Scientist: The target is shikimate kinase from Leucobacter, with this sequence: MSGHRRVARDAGPPEHKPKPSPPTSPLQVIPTVAEEPLESPSKGAKAARSKRRRRRRRPGAQLPDRAIVFVGPMAAGKTSLGKRVARELGVPFVDTDAVIVRRHGPINDFFASQGEAEFRRVEAEVIAEELGAEGCRIVALGGGAVLTESTRALLARHPVVLLMTTQEAVLRTANLARRPLLRDDPQAWGRILQERRPLYEAVADVTYRTDRATQEQLVRRVAQWARNGGRHQRTARRGEKEQS

The starting minibinder is: MKISAAALRRNILRQKRALIAEGFTEQAEADARYMLAELDSGKYSADELEDVFFEQVEYLLGENQ

Backbone model:
Amino acid sequence: MSGHRRVARDAGPPEHKPKPSPPTSPLQVIPTVAEEPLESPSKGAKAARSKRRRRRRRPGAQLPDRAIVFVGPMAAGKTSLGKRVARELGVPFVDTDAVIVRRHGPINDFFASQGEAEFRRVEAEVIAEELGAEGCRIVALGGGAVLTESTRALLARHPVVLLMTTQEAVLRTANLARRPLLRDDPQAWGRILQERRPLYEAVADVTYRTDRATQEQLVRRVAQWARNGGRHQRTARRGEKEQS
Amino acid sequence: MKISAAALRRNILRQKRALIAEGFTEQAEADARYMLAELDSGKYSADELEDVFFEQVEYLLGENQ
Repeated sequence: MSGHRRVARDAGPPEHKPKPSPPTSPLQVIPTVAEEPLESPSKGAKAARSKRRRRRRRPGAQLPDRAIVFVGPMAAGKTSLGKRVARELGVPFVDTDAVIVRRHGPINDFFASQGEAEFRRVEAEVIAEELGAEGCRIVALGGGAVLTESTRALLARHPVVLLMTTQEAVLRTANLARRPLLRDDPQAWGRILQERRPLYEAVADVTYRTDRATQEQLVRRVAQWARNGGRHQRTARRGEKEQS
Repeated sequence: MKISAAALRRNILRQKRALIAEGFTEQAEADARYMLAELDSGKYSADELEDVFFEQVEYLLGENQ
């Protein structure tokens, strides 16, 4: 996974490739272990599972009719896990950074020419468009998307999965030859997480540690949580009823 | 721990060199120029700019997910 070339980062605005997640995680976010119990189990898995068992419904028949959103810091595995969860559920996967790149060109060019504040404005617009569409999808956000207040407010209306890892796991799995800022200042990742962590926790309905479980277990647990509607299903339904 | 402006400047320049060695010369130079100009402007703290800088690096390497 080291040896990165430029291909993963297309430079053109429109149709270039997005900087595609190359995959995803060349950060080698590899869940290393631990089976669960993560904090997420408290989110309806048991109740929904029992309803499903009794009815034997198809997976996916109870999915929310809106996006299920993945948030979390860099190296937490949002894209790789999100793609696999989307495939397990039979729904589309969207990476909002890839959408931004497709519409506006490489994000680094955007930062260098327009600045961070304009990037956050455009990021928030793309997120609002993707989350406003009907239909279940898995949507992964960039790690800094939660810095924008309007995005956090919008996330309150969606089922949100926080993926989290630790500085130690990142330093053990990252390609440090390509990242002297982590190699030469190993506290840097933790400083960024400390700033954003309250924001991630405020928007999340469920949290999974990607450094403590196998990817297969995480896919199954997230997919089951999603099939039970997550927290958003309960809140959105009540809000609509009360307003009509 | 907060990062000083001097430490962040060194980190920006070291990361730029690593990115050039990986073949991202134009983007690494543009990213470093942007970050150093923001750092020199005094408009943002070094901590705030470190956050932006990590995002730039991970977008370029395809890792910010």

Colleague: All the structures and outcomes here come from computation, not from experiment.

Scientist: The first trial combines Q15V, G23L and Y59I in the binder. Which way does affinity shift?

Colleague: Downward, by prediction, so the starting design remains the parent. Its Q15 hydrogen-bonds to the backbone of target R178, and its Y59 to target D97, while G23 has no steady contact. Valine and isoleucine side chains cannot make those bonds, but the variant has no reliable pose, and no single substitution can be blamed.

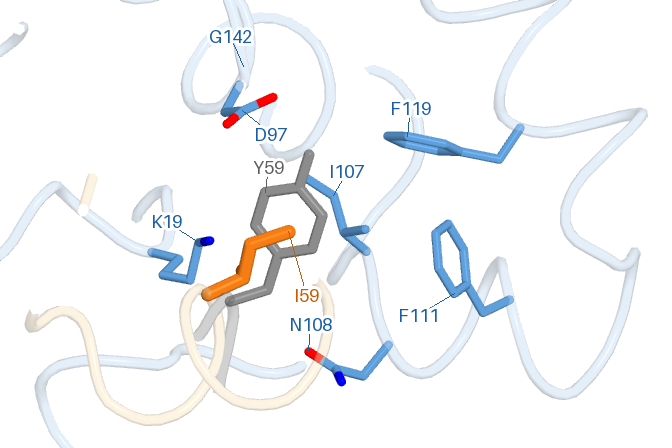
Y59I near target D97, I107 and F111, with the old side chain gray, the new one orange and target residues blue. Only one of the repeated predictions is pictured each time, with dashes for its possible hydrogen bonds; some don't hold up in repeat predictions, and the text doesn't count them.

Scientist: True or false: M1R, F24Y and E58H together strengthen binding.

Colleague: False; predicted binding gets weaker. Binder M1 and F24 have little contact to lose, but E58 forms a salt bridge with target R179 and rests against target M74. Losing that charge is a plausible cause, though it isn't isolated and the variant's placement is uncertain.

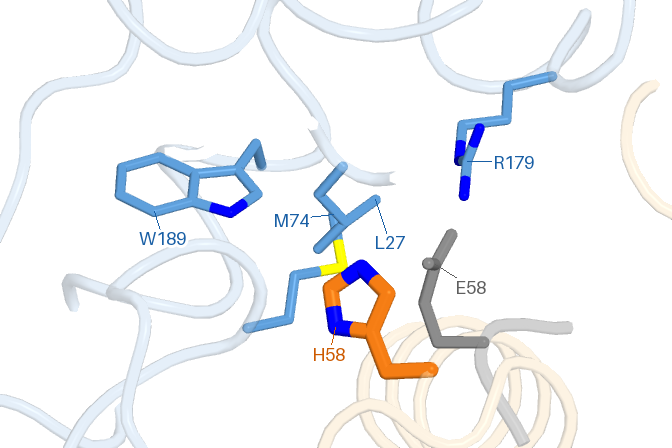
E58H beside target M74, R179 and W189.

Scientist: Do D51G, E63Q and Q65R weaken the interaction?

Colleague: No, the modelled interaction is essentially unaffected, and the parent stays. Binder positions 51 and 63 lose salt bridges to target R196 and R179, and position 65 lets go of target K78 and T79. As the pose shifts, binder Q15 and E22 lose their bonds to target R178, while binder R14 meets target D184. The contacts don't explain why so many losses cost so little.

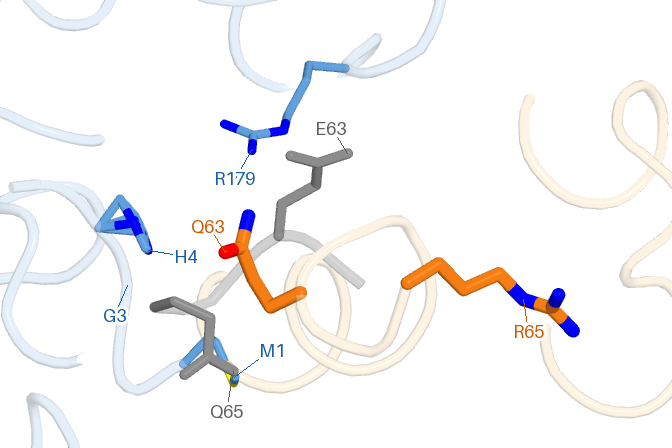
Q65R and E63Q with target M1, G3, H4 and R179.

Scientist: Is binding preserved, improved or reduced after F24Q, D31T and E48Y?

Colleague: Improved, in the prediction, and this becomes the parent. Binder E48 has no steady partner, whereas Y48 hydrogen-bonds to target E116 and lies against it and L147. Binder T31 keeps a hydrogen bond to target N108, and Q24 only grazes target R178. The tyrosine's ring and hydroxyl may supply the gain, but the substitutions come together and the pose moves.

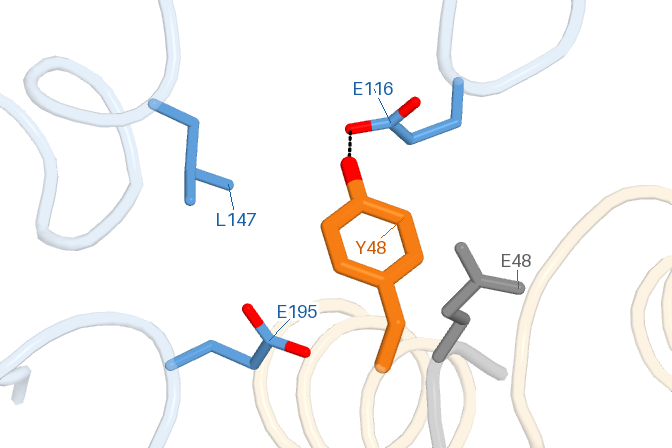
E48Y among target E116, L147 and E195.

Scientist: With Y48L, E50T and Y59V, would the binder hold on more firmly?

Colleague: No, it is expected to hold less firmly. L48 loses the tyrosine's contacts, and T50 gives up a salt bridge to target R191. Binder Y59 touches target M74, D97, I107, F111 and F119, but the small valine reaches only I107. Any of these losses could contribute.

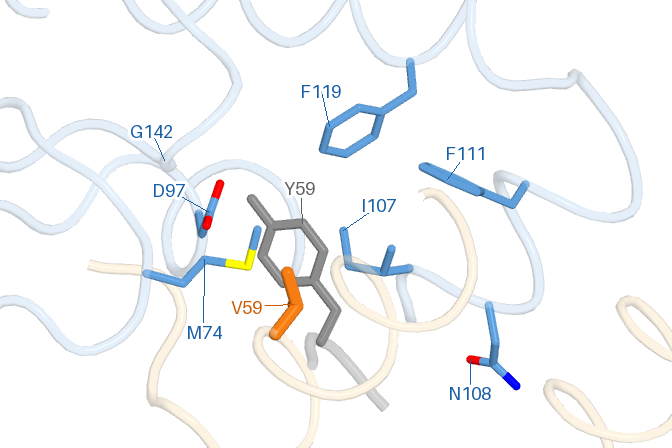
Y59V with target M74, D97, I107, F111 and F119.

Scientist: Predict the direction for Q15E alone.

Colleague: Downward; computed affinity drops. The glutamate still lies against target P180, but bonds to the target backbone at L181 instead of R178, and binder L61 slips off R178. Glutamine can donate a hydrogen bond and charged glutamate cannot, which may matter along this stretch of backbone.

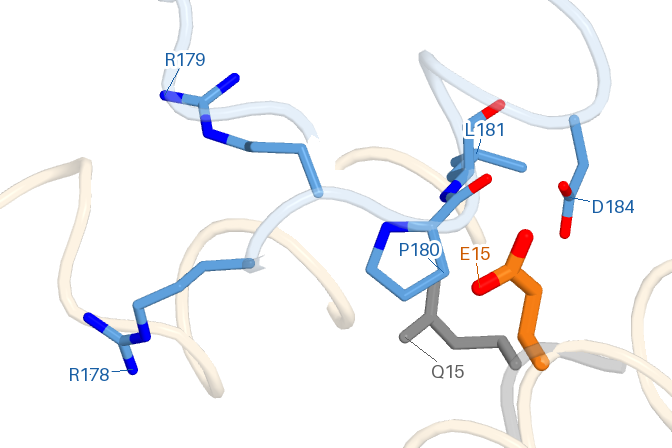
Q15E beside target R178, P180, L181 and D184.

Scientist: True or false: E58W strengthens binding.

Colleague: False; modelled binding weakens. Tryptophan spreads over target M74, A75, R179 and L182, but the salt bridge to R179 disappears, and the pose shifts enough to break binder Q15's bond to target R178. Extra surface apparently cannot replace a matched charge here.

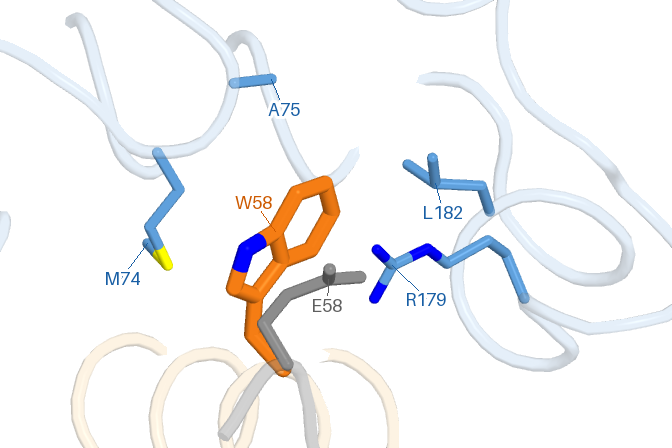
E58W among target M74, A75, R179 and L182.

Scientist: Does Q15M weaken the interaction?

Colleague: Yes, it is predicted to. Methionine is close to glutamine in size but lacks the amide, so it loses the bond to target R178 and only brushes target P180 and L181. Binder E22's salt bridge to R178 goes too. That suggests position 15 needs its polar group as well as its shape.

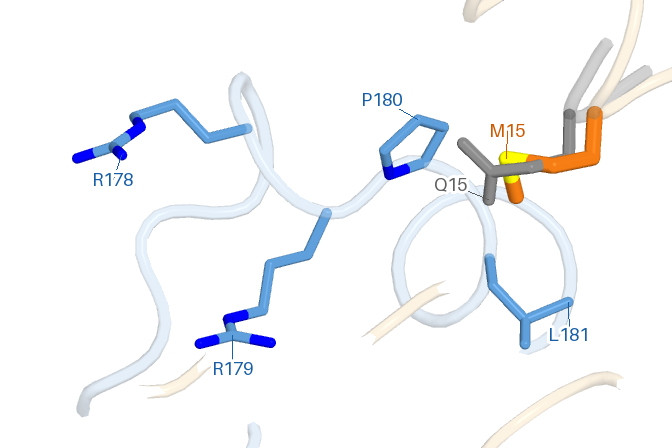
Q15M alongside target R178, P180 and L181.

Scientist: Is binding preserved, improved or reduced following I3Y, Q15L and E58Y?

Colleague: Greatly reduced, by prediction. In the parent, I3 leans on target R191, Q15 bonds to target R178, and E58 pairs with target R179. Removing both polar links may explain the large drop, but there is no trustworthy pose, and the three effects can't be separated.

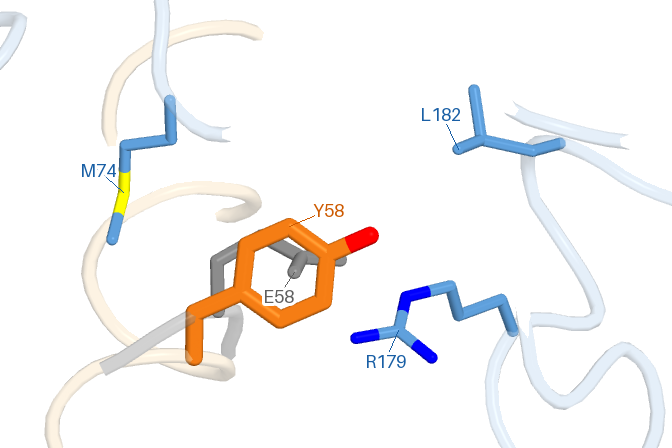
E58Y near target M74, R179 and L182.

Scientist: Would E22A give a firmer hold?

Colleague: No, the computed hold is far weaker. Binder E22 lies against target R178 and forms a salt bridge with it. Alanine has neither the reach nor the charge, and the variant finds no convincing pose, so this pair probably helps anchor the binder's first helix.

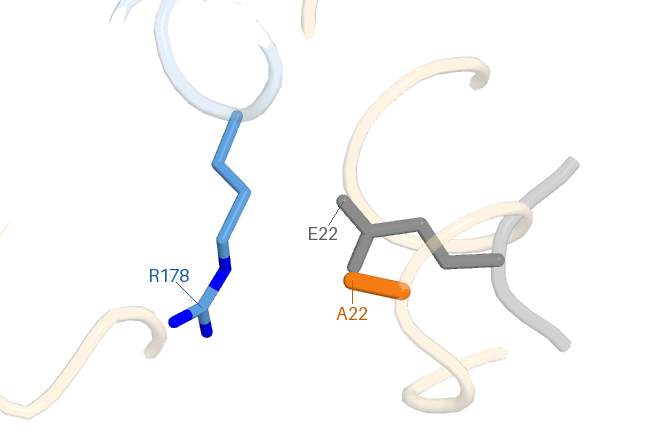
E22A next to target R178.

Scientist: Which way does E55L move affinity?

Colleague: Downward, according to the prediction. Binder E55, on the third helix, forms salt bridges with target R120 and R196 and hydrogen-bonds to the backbone of target G144. The variant's placement is unclear, but a nonpolar side chain seems a poor partner for two arginines.

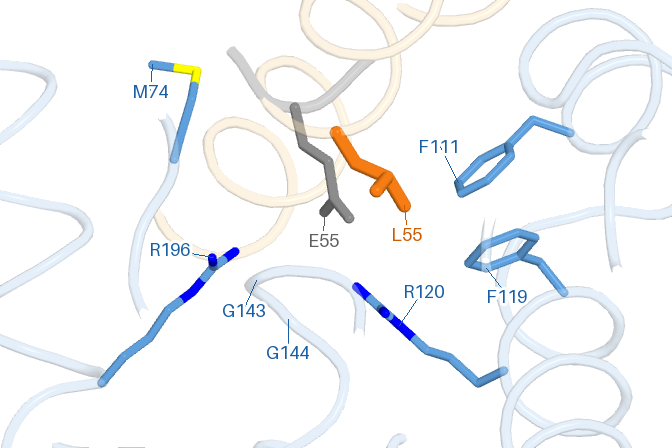
E55L among target R120, G144 and R196.

Scientist: True or false: A30M strengthens binding.

Colleague: False; predicted binding is essentially unchanged, so the parent stays. On the binder's second helix, A30 just grazes target A112, while methionine settles against target N108, D109 and A112. However, the pose shifts, and binder M1 and I3 leave target R191 while E22 loses its packing against target R178. The gains and losses may cancel.

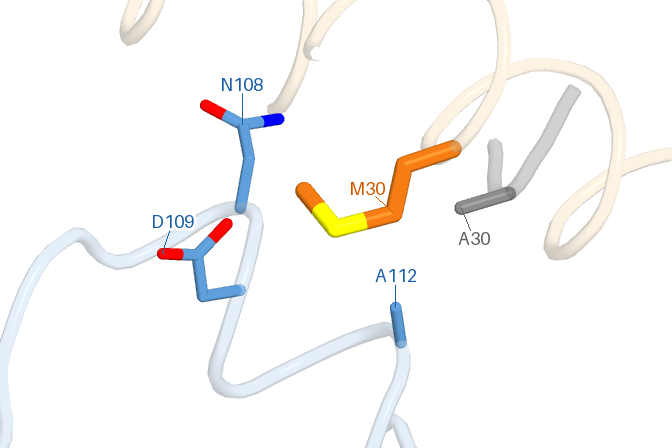
A30M with target N108, D109 and A112.

Scientist: Does D51E weaken the interaction?

Colleague: No, the computed interaction is about the same, and the substitution isn't kept. The longer acid retains the salt bridge to target R196 and reaches target I192, but also approaches the negative charge of target E195, which may offset any benefit.

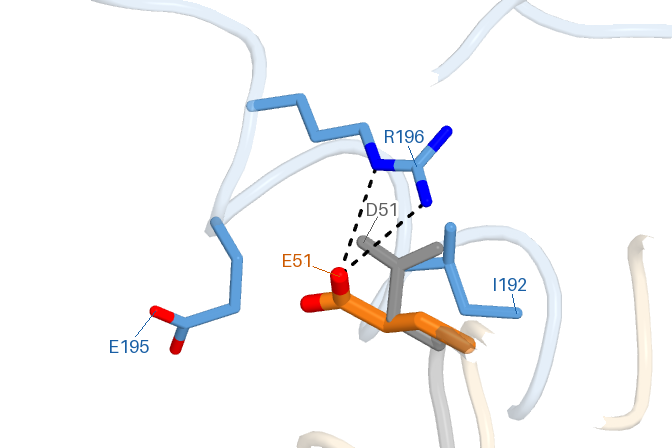
D51E beside target I192, E195 and R196.

Scientist: Is binding preserved, improved or reduced with E55V?

Colleague: Sharply reduced, in the prediction, with no dependable pose. Like leucine, valine cannot pair with target R120 and R196. It is also shorter, and its branching near the backbone suits helices poorly, which could explain the larger loss.

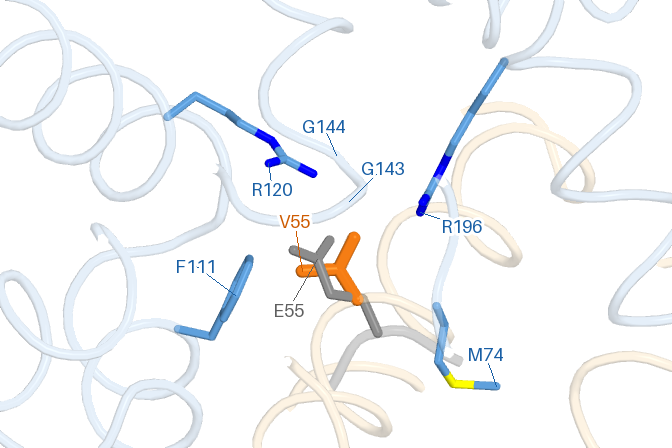
E55V near target R120, G144 and R196.

Scientist: If the binder carried Q15K, would it hold more firmly?

Colleague: No, it is expected to hold much less firmly. Lysine replaces the amide that bonds to the target backbone with a positive charge near target R178 and R179. Repulsion is plausible, though no reliable pose shows it. Since glutamate and methionine also fall short, the neutral amide itself seems to matter.

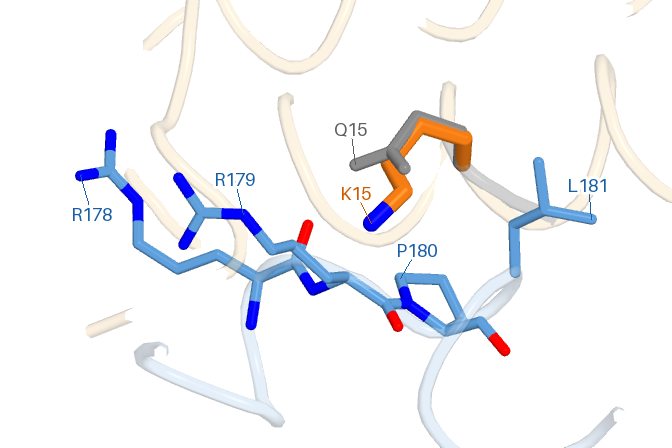
Q15K alongside target R178, R179, P180 and L181.

Scientist: Predict how L60Q shifts affinity.

Colleague: Downward; modelled affinity falls. Binder L60 rests against target N108, and the more polar glutamine may fit that spot less well. With the variant's pose unresolved, this one contact offers only a thin explanation.

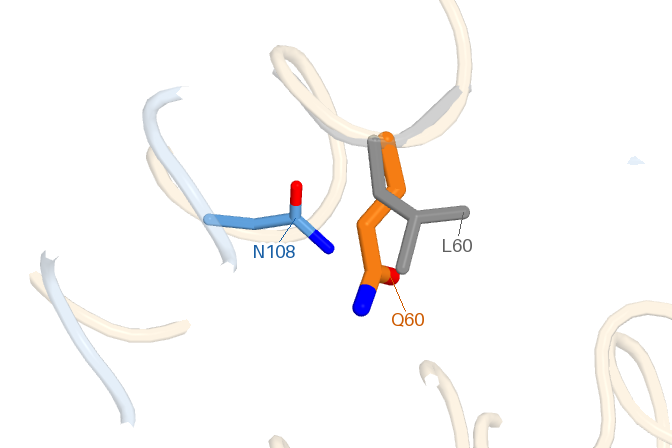
L60Q next to target N108.

Scientist: True or false: D51G on its own strengthens binding.

Colleague: True, predicted binding improves greatly, and this becomes the parent. Glycine gives up the salt bridge to target R196 and hardly reaches the target. But the pose shifts: binder N11 gains a hydrogen bond to target D185, binder E50 meets target A188, and binder E55 is no longer close to the like charge of target E123.

Removing the side chain may let the binder settle in a way neither acid allows. The earlier trial containing D51G shows no gain, but it has a different parent and also changes binder positions 63 and 65.

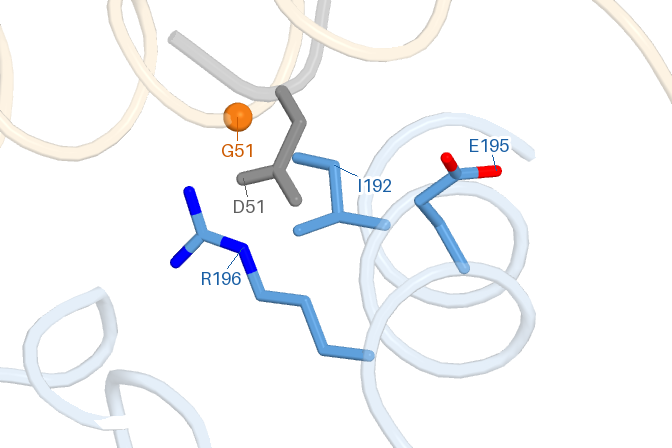
D51G with target I192, E195 and R196.

Scientist: Does Y59R weaken the interaction?

Colleague: No, the modelled interaction tightens, and the substitution is kept. In this parent, Y59 lies against target D97 and I107 without a hydrogen bond. Arginine forms a salt bridge with D97 and touches target I107 and F119, so it probably suits a site with an acid beside nonpolar residues. Binder Q15 and L61 also gain hydrogen bonds to target L181 and R178, respectively.

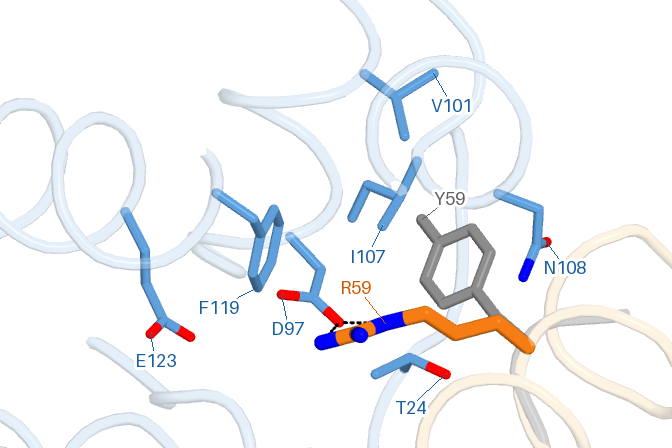
Y59R among target D97, I107 and F119.

Scientist: Which design comes out best overall?

Colleague: The one carrying F24Q, D31T, E48Y, D51G and Y59R, which is predicted to bind far better than the start, with a confidently modelled interface. Its sequence is: MKISAAALRRNILRQKRALIAEGQTEQAEATARYMLAELDSGKYSADYLEGVFFEQVERLLGENQ

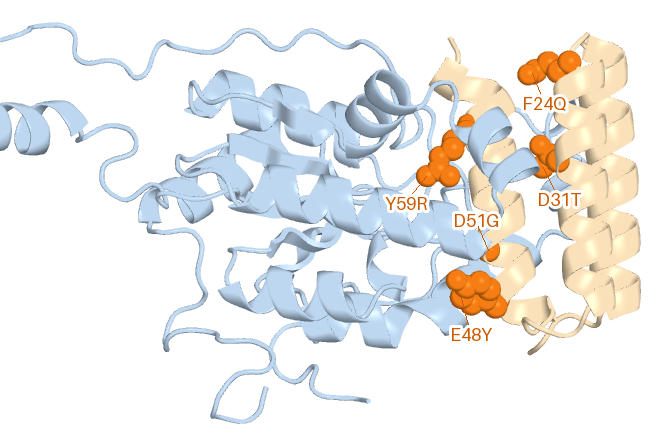
The whole final complex, with the target pale blue, the binder pale orange and the side chains that differ from the start as orange spheres.

Scientist: So what does this target want from a binder?

Colleague: The predictions favor acids facing its arginines: binder E22 at target R178, E58 at R179, and E55 at R120 and R196. They also favor glutamine at binder position 15, bonding to the target backbone around P180, and arginine at 59, opposite target D97. Leucine is preferred to glutamine at binder position 60, and glycine to either acid at 51, so a salt bridge is not always worth keeping.

Binder Y48 looks useful against target E116 and L147, though it is never changed alone. Binder Y34 and V52 cover target F111, and binder F53, F54 and V57 cover target L181, but no trial tests them.

The predictions argue against nonpolar replacements for binder E22, E55 or E58, and against trading Q15's amide for a charged or hydrophobic group. Adding bulk just to touch more of the target brings no predicted gain at binder position 30, and a loss at 58, where it costs a salt bridge.